# Antibody Fv design against the phosphocarrier protein HPr

Target, HPr from Mycoplasmatota: MEREFVVTNEQGIHARPATKLVQLANDFSADLDLLYKGSTVDLKSIMGVLSLGVTRGSLVVIRANGEDENEAIKQITKFFQELNN

Starting Fv, numbered sequentially along each chain: VH: DVQLQESGPSLVKPSQTLSLTCSVTGDSITKNNWSWIRKFPGNRLEYMGYVDIDGISTYNPSLKSRISITRDTSKNQYYLDLNSVTTEDTATYYCANYHSRYWGQGTLVTVSA VL: DIVLTQSPATLSVTPGNSVSLSCRASQSVDYYLHWYQQKSHESPRLLIKYVSALMSGIPSRFRGRGRGTRFRLSINSVETEDFGMYFCQQREFLPHTFGGGTKLEIK

Structure prediction before any mutation:
Amino acid sequence: MEREFVVTNEQGIHARPATKLVQLANDFSADLDLLYKGSTVDLKSIMGVLSLGVTRGSLVVIRANGEDENEAIKQITKFFQELNN
Amino acid sequence: DVQLQESGPSLVKPSQTLSLTCSVTGDSITKNNWSWIRKFPGNRLEYMGYVDIDGISTYNPSLKSRISITRDTSKNQYYLDLNSVTTEDTATYYCANYHSRYWGQGTLVTVSA
Amino acid sequence: DIVLTQSPATLSVTPGNSVSLSCRASQSVDYYLHWYQQKSHESPRLLIKYVSALMSGIPSRFRGRGRGTRFRLSINSVETEDFGMYFCQQREFLPHTFGGGTKLEIK
């Protein structure tokens, strides 16, 4: 399962939102990937997520695969909605 | 299926270091974060800390000067070391994955002279 | 540390009746609130994550709701297998604190 998100908050996915996103991702058994500008990182790795340097206006794709993938995407969607407001 | 099992001593003397091992089967410890949680007499639960998939540990601030959580990826194990224990550290110690779906059976550690 | 206050401490119920367990946080934890069940001589079992998301294999008679500082776990038509301890846990702030628990027992 994949879903696209546009990051609209001013600082992108910087240290605090990256920490929250990684903590959220680690609450699911599904494999979770963050795709950005042709790169793919494990969404459960804080070092991986920060290495991408996702900035304001960026399109990212979340790929989820596992038994709880639907709930993972639902909660990640809420995360991005909160981040972008 | 993922299984976790705690091992280590059931009795530790005050001022010594409490050392526990969690053995994980059915998953690689490099793929998830792994936690230690303890339950005191009287049913109070305390989250002690975790080690993440990058090998970086985060601790409960109340324990930060005494706690170490480490892992050995070649043995698929992670560890708790709690220094300078007192009788107030008597508890049942659980290992669990970060999202707390999988728990070990728990091991009672008594701190007594 | 975020304090989670669970009430009541003990709840006696006849099987077939419905109950509601309360968890109150000392400050907002938004929706980062989980519920656990622990039966005698067992490890804790995660029932619900993020207020309302049931874990796989948990019966639909369990339901959670709330946001911010006030949360509830409801059990419709309590079954004999449901008796035990119930804990809430917040995961918004480190350390991830637990509530003191509610004991659900047979009346």

All structures and outcomes below were predicted by computer, and none was checked by experiment.

## Light D30→L/R91→K

Light D30 in CDR-L1 sat near the like charge of target E82, and light R91 in CDR-L3 formed a salt bridge with target D27. Here the two mutations raised predicted binding, and the mutant became the incumbent. K91 kept the bridge, L30 only grazed E82, and light Y31 gained contact with target Q75, while heavy H99 lost target F28. Relief of charge repulsion was a plausible cause, though neither mutation was tested alone.

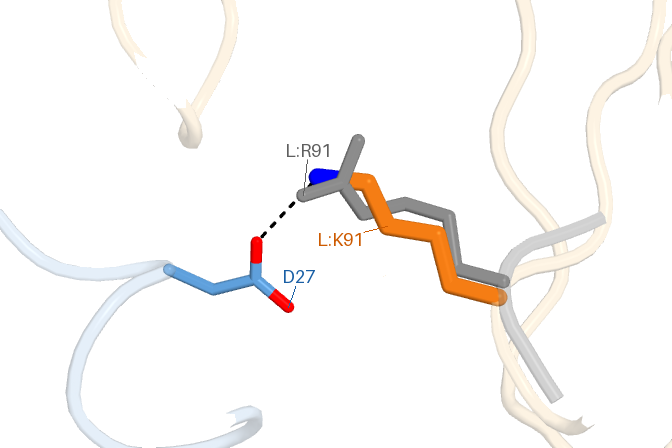
Light R91→K beside target D27, with the old side chain gray, the new one orange and target residues blue. Each close-up shows one of several predicted models, with close polar atoms joined by dashes; a bond that most other predictions lack is treated as absent in the text.

## Heavy H99→S

Heavy H99 in CDR-H3 rested against target D27. With serine in place, predicted binding rose, and the mutation was carried forward. S99 touched the same residue, so the contacts did not explain the gain.

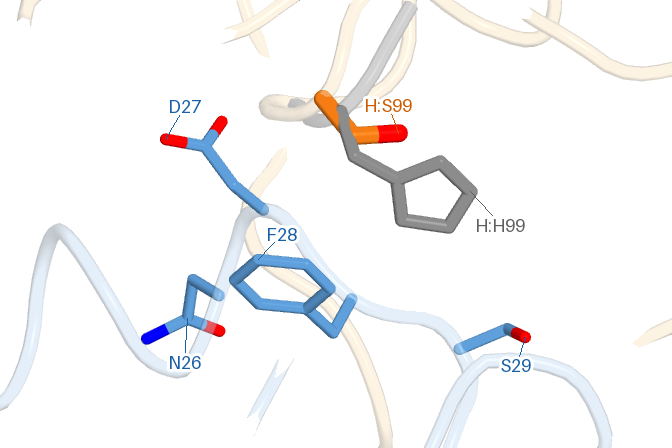
Heavy H99→S with target N26, D27, F28 and S29.

## Heavy Y50→F/light K91→S

Heavy Y50 in CDR-H2 only brushed target Q23, while light K91 paired with target D27. Introduced into the binder, these mutations severely compromised predicted affinity and were dropped. F50 made no stable contact. S91 hydrogen-bonded to target K20 and Q23 but gave up the salt bridge, and light K49 paired with D27 instead. Heavy N33 and D54 also lost contacts. Removing the positive charge at light 91 was the likelier cause, since serine is short and neutral.

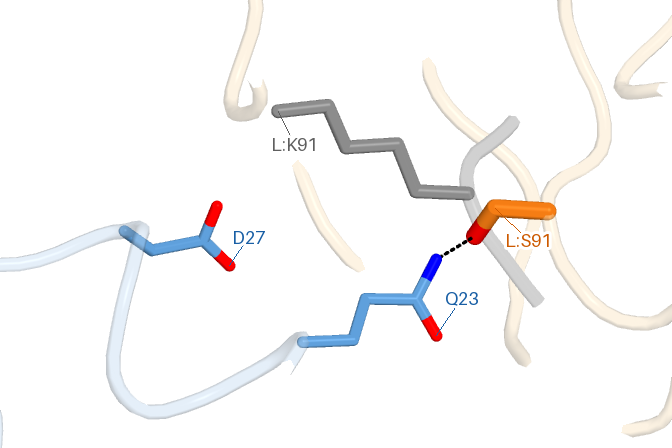
Light K91→S with target Q23 and D27.

## Heavy I53→Q/S99→H/light Y50→H/H96→L

Heavy I53 lay against target K44 and S45, and heavy S99 against D27. Light Y50 in CDR-L2 packed against target L24, D27, F28 and Q75 and hydrogen-bonded to D27, while light H96 grazed Q23. In our computational screen, the combination was predicted to weaken binding, and the incumbent stayed.

Q53 added a hydrogen bond to target D42, H99 reached F28 and S29, and H50 kept the tyrosine's contacts. L96 had no lasting contact, and heavy Y98 lost target Q23 and D27. Reversing the earlier gain at heavy 99 may have contributed, but no mutation could be singled out.

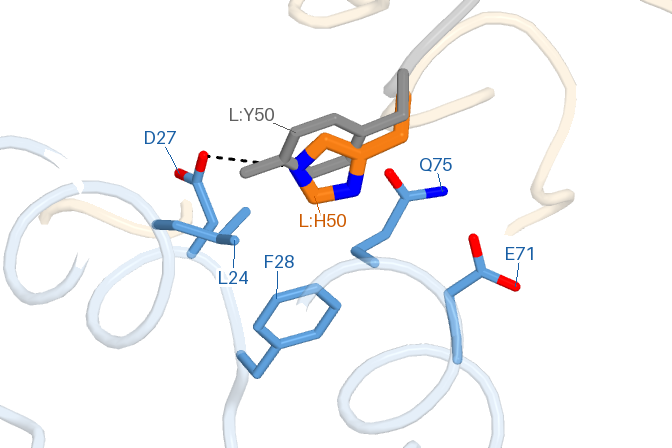
Light Y50→H with target L24, D27, F28, E71 and Q75.

## Light Y50→W/K91→I

Light Y50 covered the target patch around L24 and F28, and both it and light K91 bonded to target D27. As far as predicted binding went, the pair was highly detrimental and was discarded. The complex could not be modelled reliably, so no new contacts could be read. Tryptophan is bulkier and lacks the hydroxyl, and isoleucine has no charge, so both may have left D27 poorly partnered.

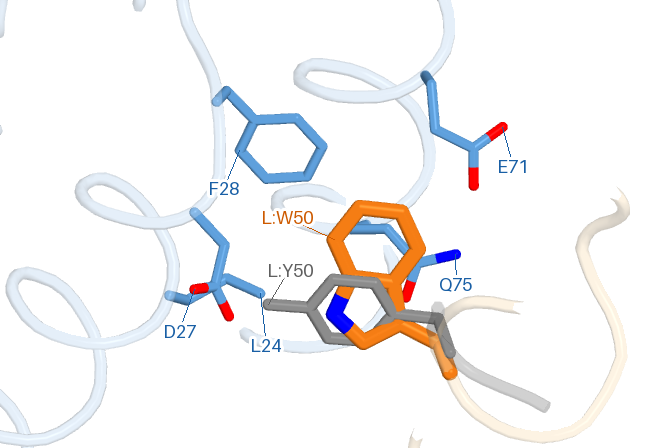
Light Y50→W with target L24, D27, F28, E71 and Q75.

## Light Y50→R

This mutation replaced only light Y50, the ring against target L24, D27, F28 and Q75. In simulations of the complex, the mutant was predicted to bind far less favorably than the incumbent and was rejected. No dependable binding mode emerged. Although arginine could in principle pair with D27, a flexible, charged chain was probably a poor substitute for a ring on this partly hydrophobic patch.

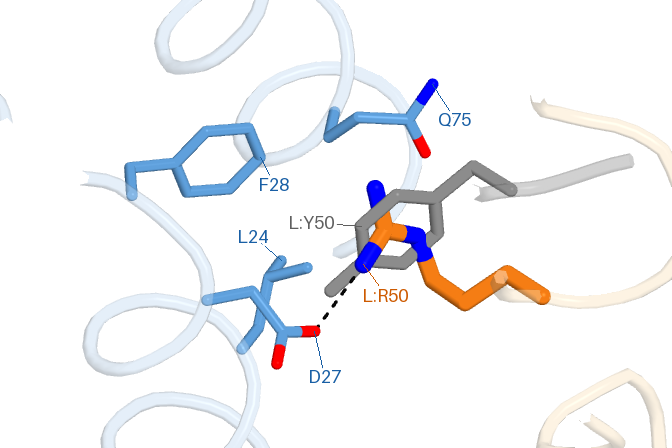
Light Y50→R with target L24, D27, F28 and Q75.

## Heavy D54→E/Y98→W/S99→T/light Y50→N

Heavy D54 in CDR-H2 hydrogen-bonded to target S45 and the backbone of I46 and M47. Heavy Y98 lay against target Q23, N26 and D27, heavy S99 touched D27, and light Y50 covered the L24 and F28 patch. Here the mutations sharply lowered predicted binding, and none was kept. The binder's placement became uncertain. Losing the light 50 ring could have been enough, although a longer acid at heavy 54 might also have upset the backbone hydrogen bonds.

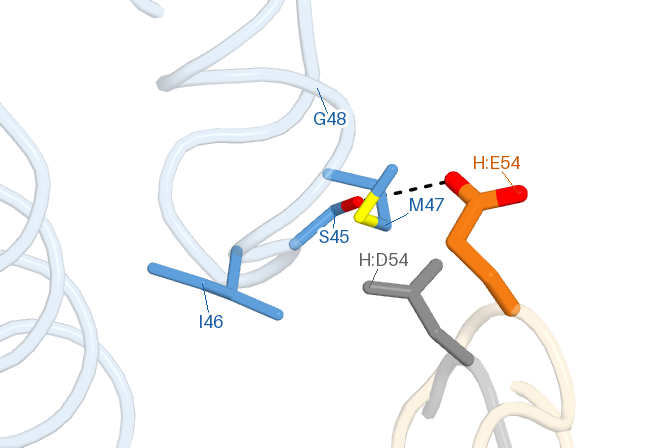
Heavy D54→E with target S45, I46, M47 and G48.

## Heavy N33→F

Heavy N33 in CDR-H1 packed against target N26. With phenylalanine in place, predicted binding stayed about level, and the incumbent was retained. F33 extended to target V22, while heavy D54 lost its packing against target S45. The added hydrophobic contact may have been offset by that loss.

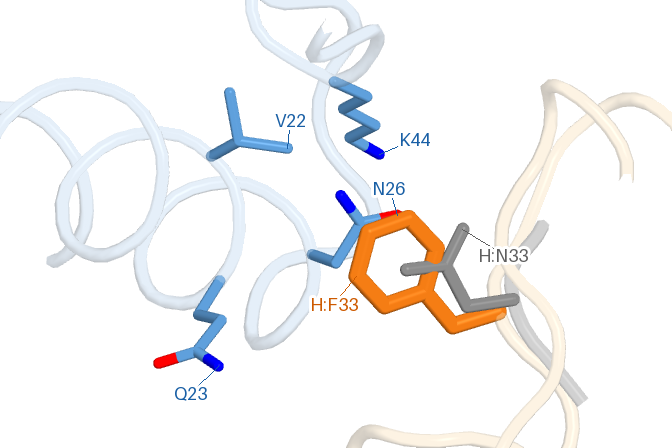
Heavy N33→F with target V22, Q23, N26 and K44.

## Heavy Y50→F/Y98→F/S99→M/light K49→R

Heavy Y50 grazed target Q23, heavy Y98 lay against Q23, N26 and D27, and heavy S99 touched D27. Light K49, a framework residue, bridged to target D68, packed against F28 and hydrogen-bonded to the D27 backbone. Introduced together, the mutations roughly conserved predicted affinity and were not adopted.

Both phenylalanines and R49 preserved the old contacts, and M99 added target F28 and S29. The two hydroxyls thus appeared dispensable in this background, which also pointed to light K91→S as the cause of the earlier loss alongside heavy Y50→F.

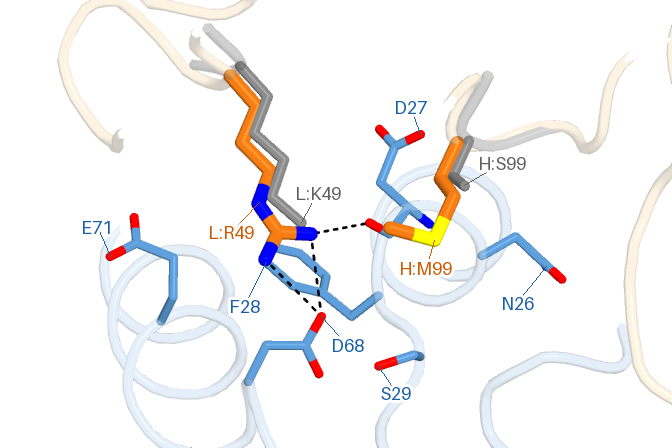
Light K49→R and heavy S99→M with target N26, D27, F28, S29, D68 and E71.

## Light H96→Y

Light H96 in CDR-L3 made only glancing contact with target Q23. In our computational screen, tyrosine was predicted to strengthen binding, and the mutant became the incumbent. Y96 also just brushed Q23, so the contacts offered no clear explanation. The larger ring may have filled the space beside Q23 better.

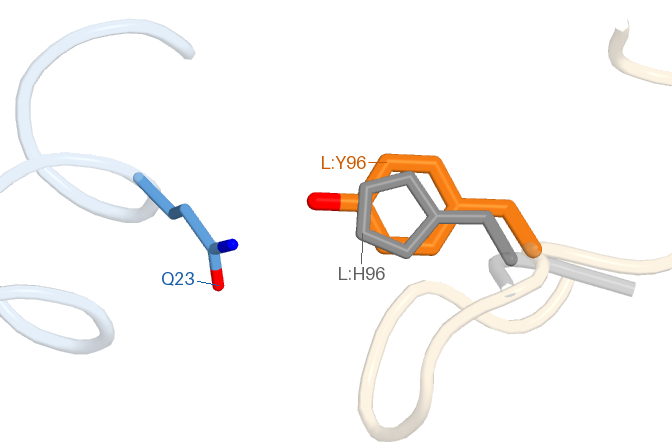
Light H96→Y with target Q23.

## Heavy R101→P/light K91→R

Heavy R101 in CDR-H3 formed a salt bridge with target E67, and light K91 formed one with target D27. For predicted binding, this pair was strongly detrimental and was set aside. R91 kept its bridge, but P101 had no stable target contact, and light K49 lost target F28 and D68. Proline was the likelier cause, as it removes a charge and constrains the backbone, though the return to arginine may have contributed.

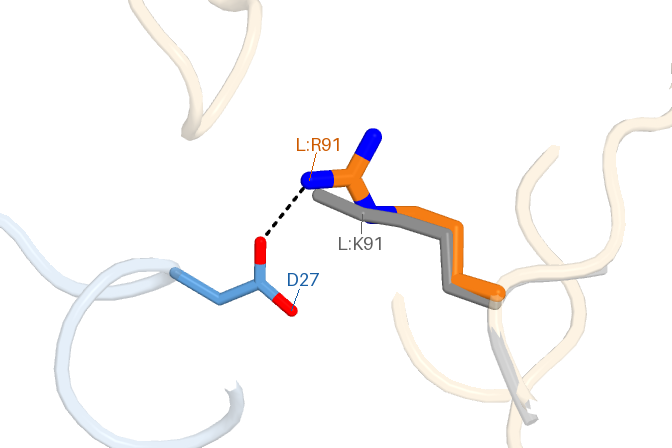
Light K91→R with target D27.

## Heavy N33→F/I56→L/light E92→F/L94→E

Heavy N33 touched target N26, and heavy I56 touched target M47. In CDR-L3, light E92 held target K20 by a salt bridge and a backbone hydrogen bond, and light L94 grazed Q23. In simulations, this mutant was predicted to bind more favorably than the incumbent and replaced it.

F33 added target V22, L56 stayed on M47, and E94 hydrogen-bonded to Q23. F92 kept only the backbone bond to K20, and light R67 lost its salt bridge with target E82. Since N33→F alone had been neutral, the gain probably involved the other mutations, perhaps through the new polar partner for Q23.

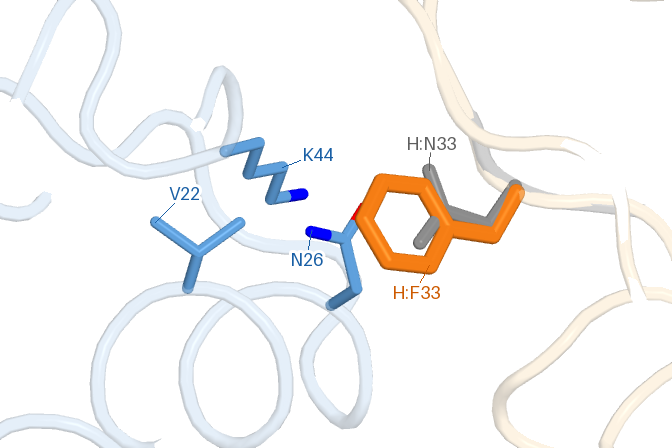
Heavy N33→F with target V22, N26 and K44.

## Heavy I53→T

Heavy I53 in CDR-H2 rested on target K44 and S45. Here threonine kept predicted binding about steady and was not carried forward. T53 hydrogen-bonded to the K44 backbone but no longer packed against S45, and heavy F33 gained contacts with target Q23 and N26. Packing and hydrogen bonding seemed to trade evenly at this loop.

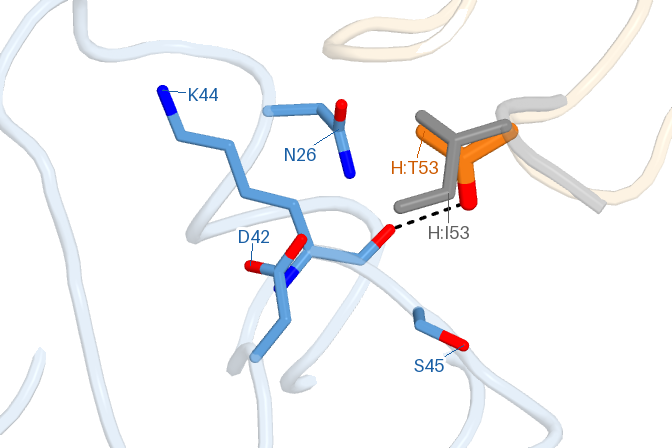
Heavy I53→T with target N26, D42, K44 and S45.

## Light S52→E

Light S52 in CDR-L2 had no lasting contact with the target. With glutamate in place, predicted binding stayed about level, and the incumbent stood. E52 formed a salt bridge with target K74, and light L30 settled against target E82. A bridge at the rim of the interface may barely repay the cost of displacing water from both charges.

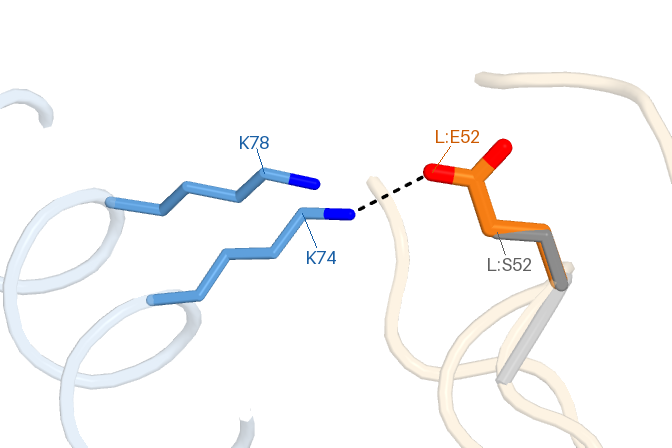
Light S52→E with target K74 and K78.

## Heavy N32→D/Y50→N/light L30→I/Y50→L

Heavy N32 grazed target N26 and K44, and heavy Y50 by now hydrogen-bonded to target Q23. Light L30 brushed target E82, and light Y50 occupied the L24 and F28 patch while bonding to D27. Introduced into the binder, the set greatly compromised predicted affinity and was dropped.

Light L50 still touched target L24, F28 and Q75 but lost D27, as did heavy Y98. Heavy N50 and light E94 no longer bonded to Q23, heavy D32 only grazed N26, and light I30 had no stable contact. Weaker engagement of both D27 and Q23 probably outweighed the restored bridge between light R67 and target E82.

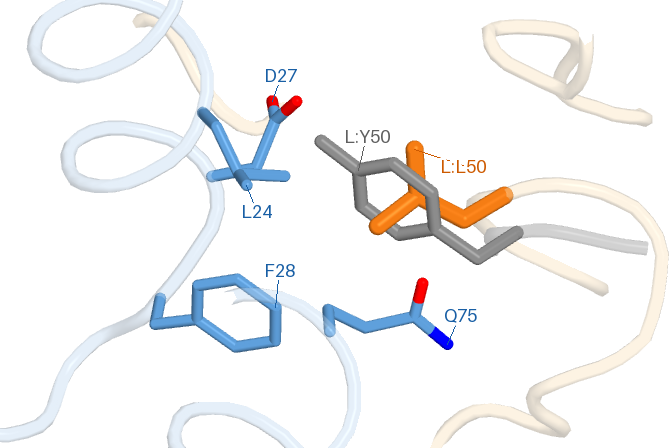
Light Y50→L with target L24, D27, F28 and Q75.

## Light Y50→G

This mutation removed the light Y50 side chain, which packed against target L24, F28 and Q75 and hydrogen-bonded to D27. In our computational screen, it was predicted to weaken binding severely and was rejected. G50 merely grazed Q75, suggesting that the tyrosine's packing and hydrogen bond anchored the interface.

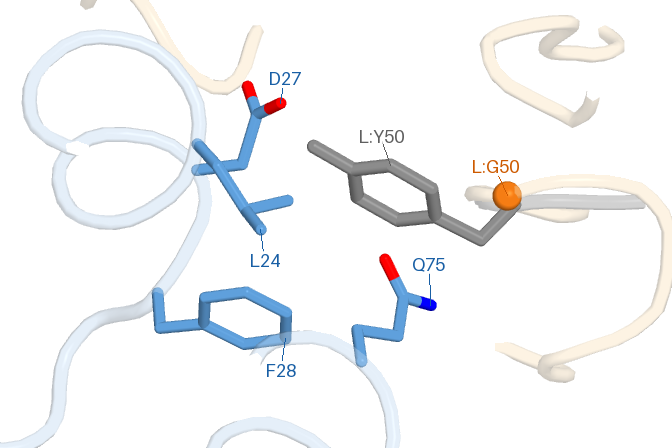
Light Y50→G with target L24, D27, F28 and Q75.

## The best design

The best design carried heavy N33→F/I56→L/H99→S and light D30→L/R91→K/E92→F/L94→E/H96→Y. It was predicted to bind far better than the start, with a confidently modelled interface.

Its sequence: VH: DVQLQESGPSLVKPSQTLSLTCSVTGDSITKNFWSWIRKFPGNRLEYMGYVDIDGLSTYNPSLKSRISITRDTSKNQYYLDLNSVTTEDTATYYCANYSSRYWGQGTLVTVSA VL: DIVLTQSPATLSVTPGNSVSLSCRASQSVLYYLHWYQQKSHESPRLLIKYVSALMSGIPSRFRGRGRGTRFRLSINSVETEDFGMYFCQQKFFEPYTFGGGTKLEIK

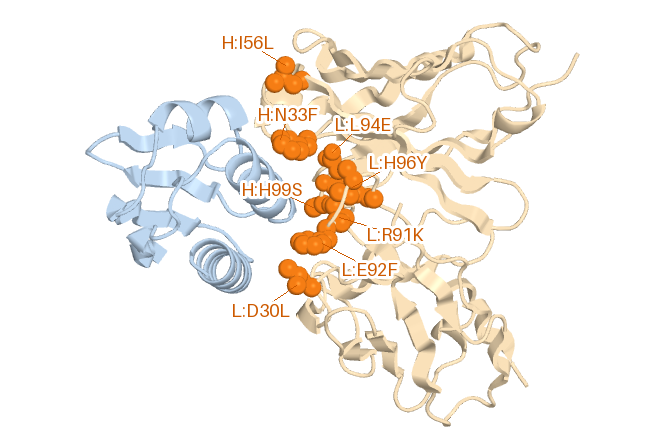
The final complex, with the target pale blue, the binder pale orange and side chains that differ from the start as orange spheres.

## What HPr wants from a binder

The predictions favored a binder centered on target D27, with tyrosine at light 50 bonding to it and covering L24, F28 and Q75, and a positive residue, preferably lysine, at light 91. Every mutant that replaced light Y50 fared worse, though only arginine and glycine were tried alone.

Around that core, the favored design paired basic residues at light 49 and heavy 101 with target D68 and E67. It gave target Q23 hydrogen-bonding partners in heavy Y50, light E94 and light Y96, and laid an aromatic ring at heavy 98 along Q23, N26 and D27. Heavy D54 and L56 held the target's S45 to M47 stretch, and serine was preferred to histidine at heavy 99.

The predictions argued against losing the light 50 tyrosine and, less directly, against a neutral light 91, proline at heavy 101 and an acid at light 30 near target E82. Extra contacts from heavy 33, heavy 53 or light 52 brought no clear predicted gain by themselves.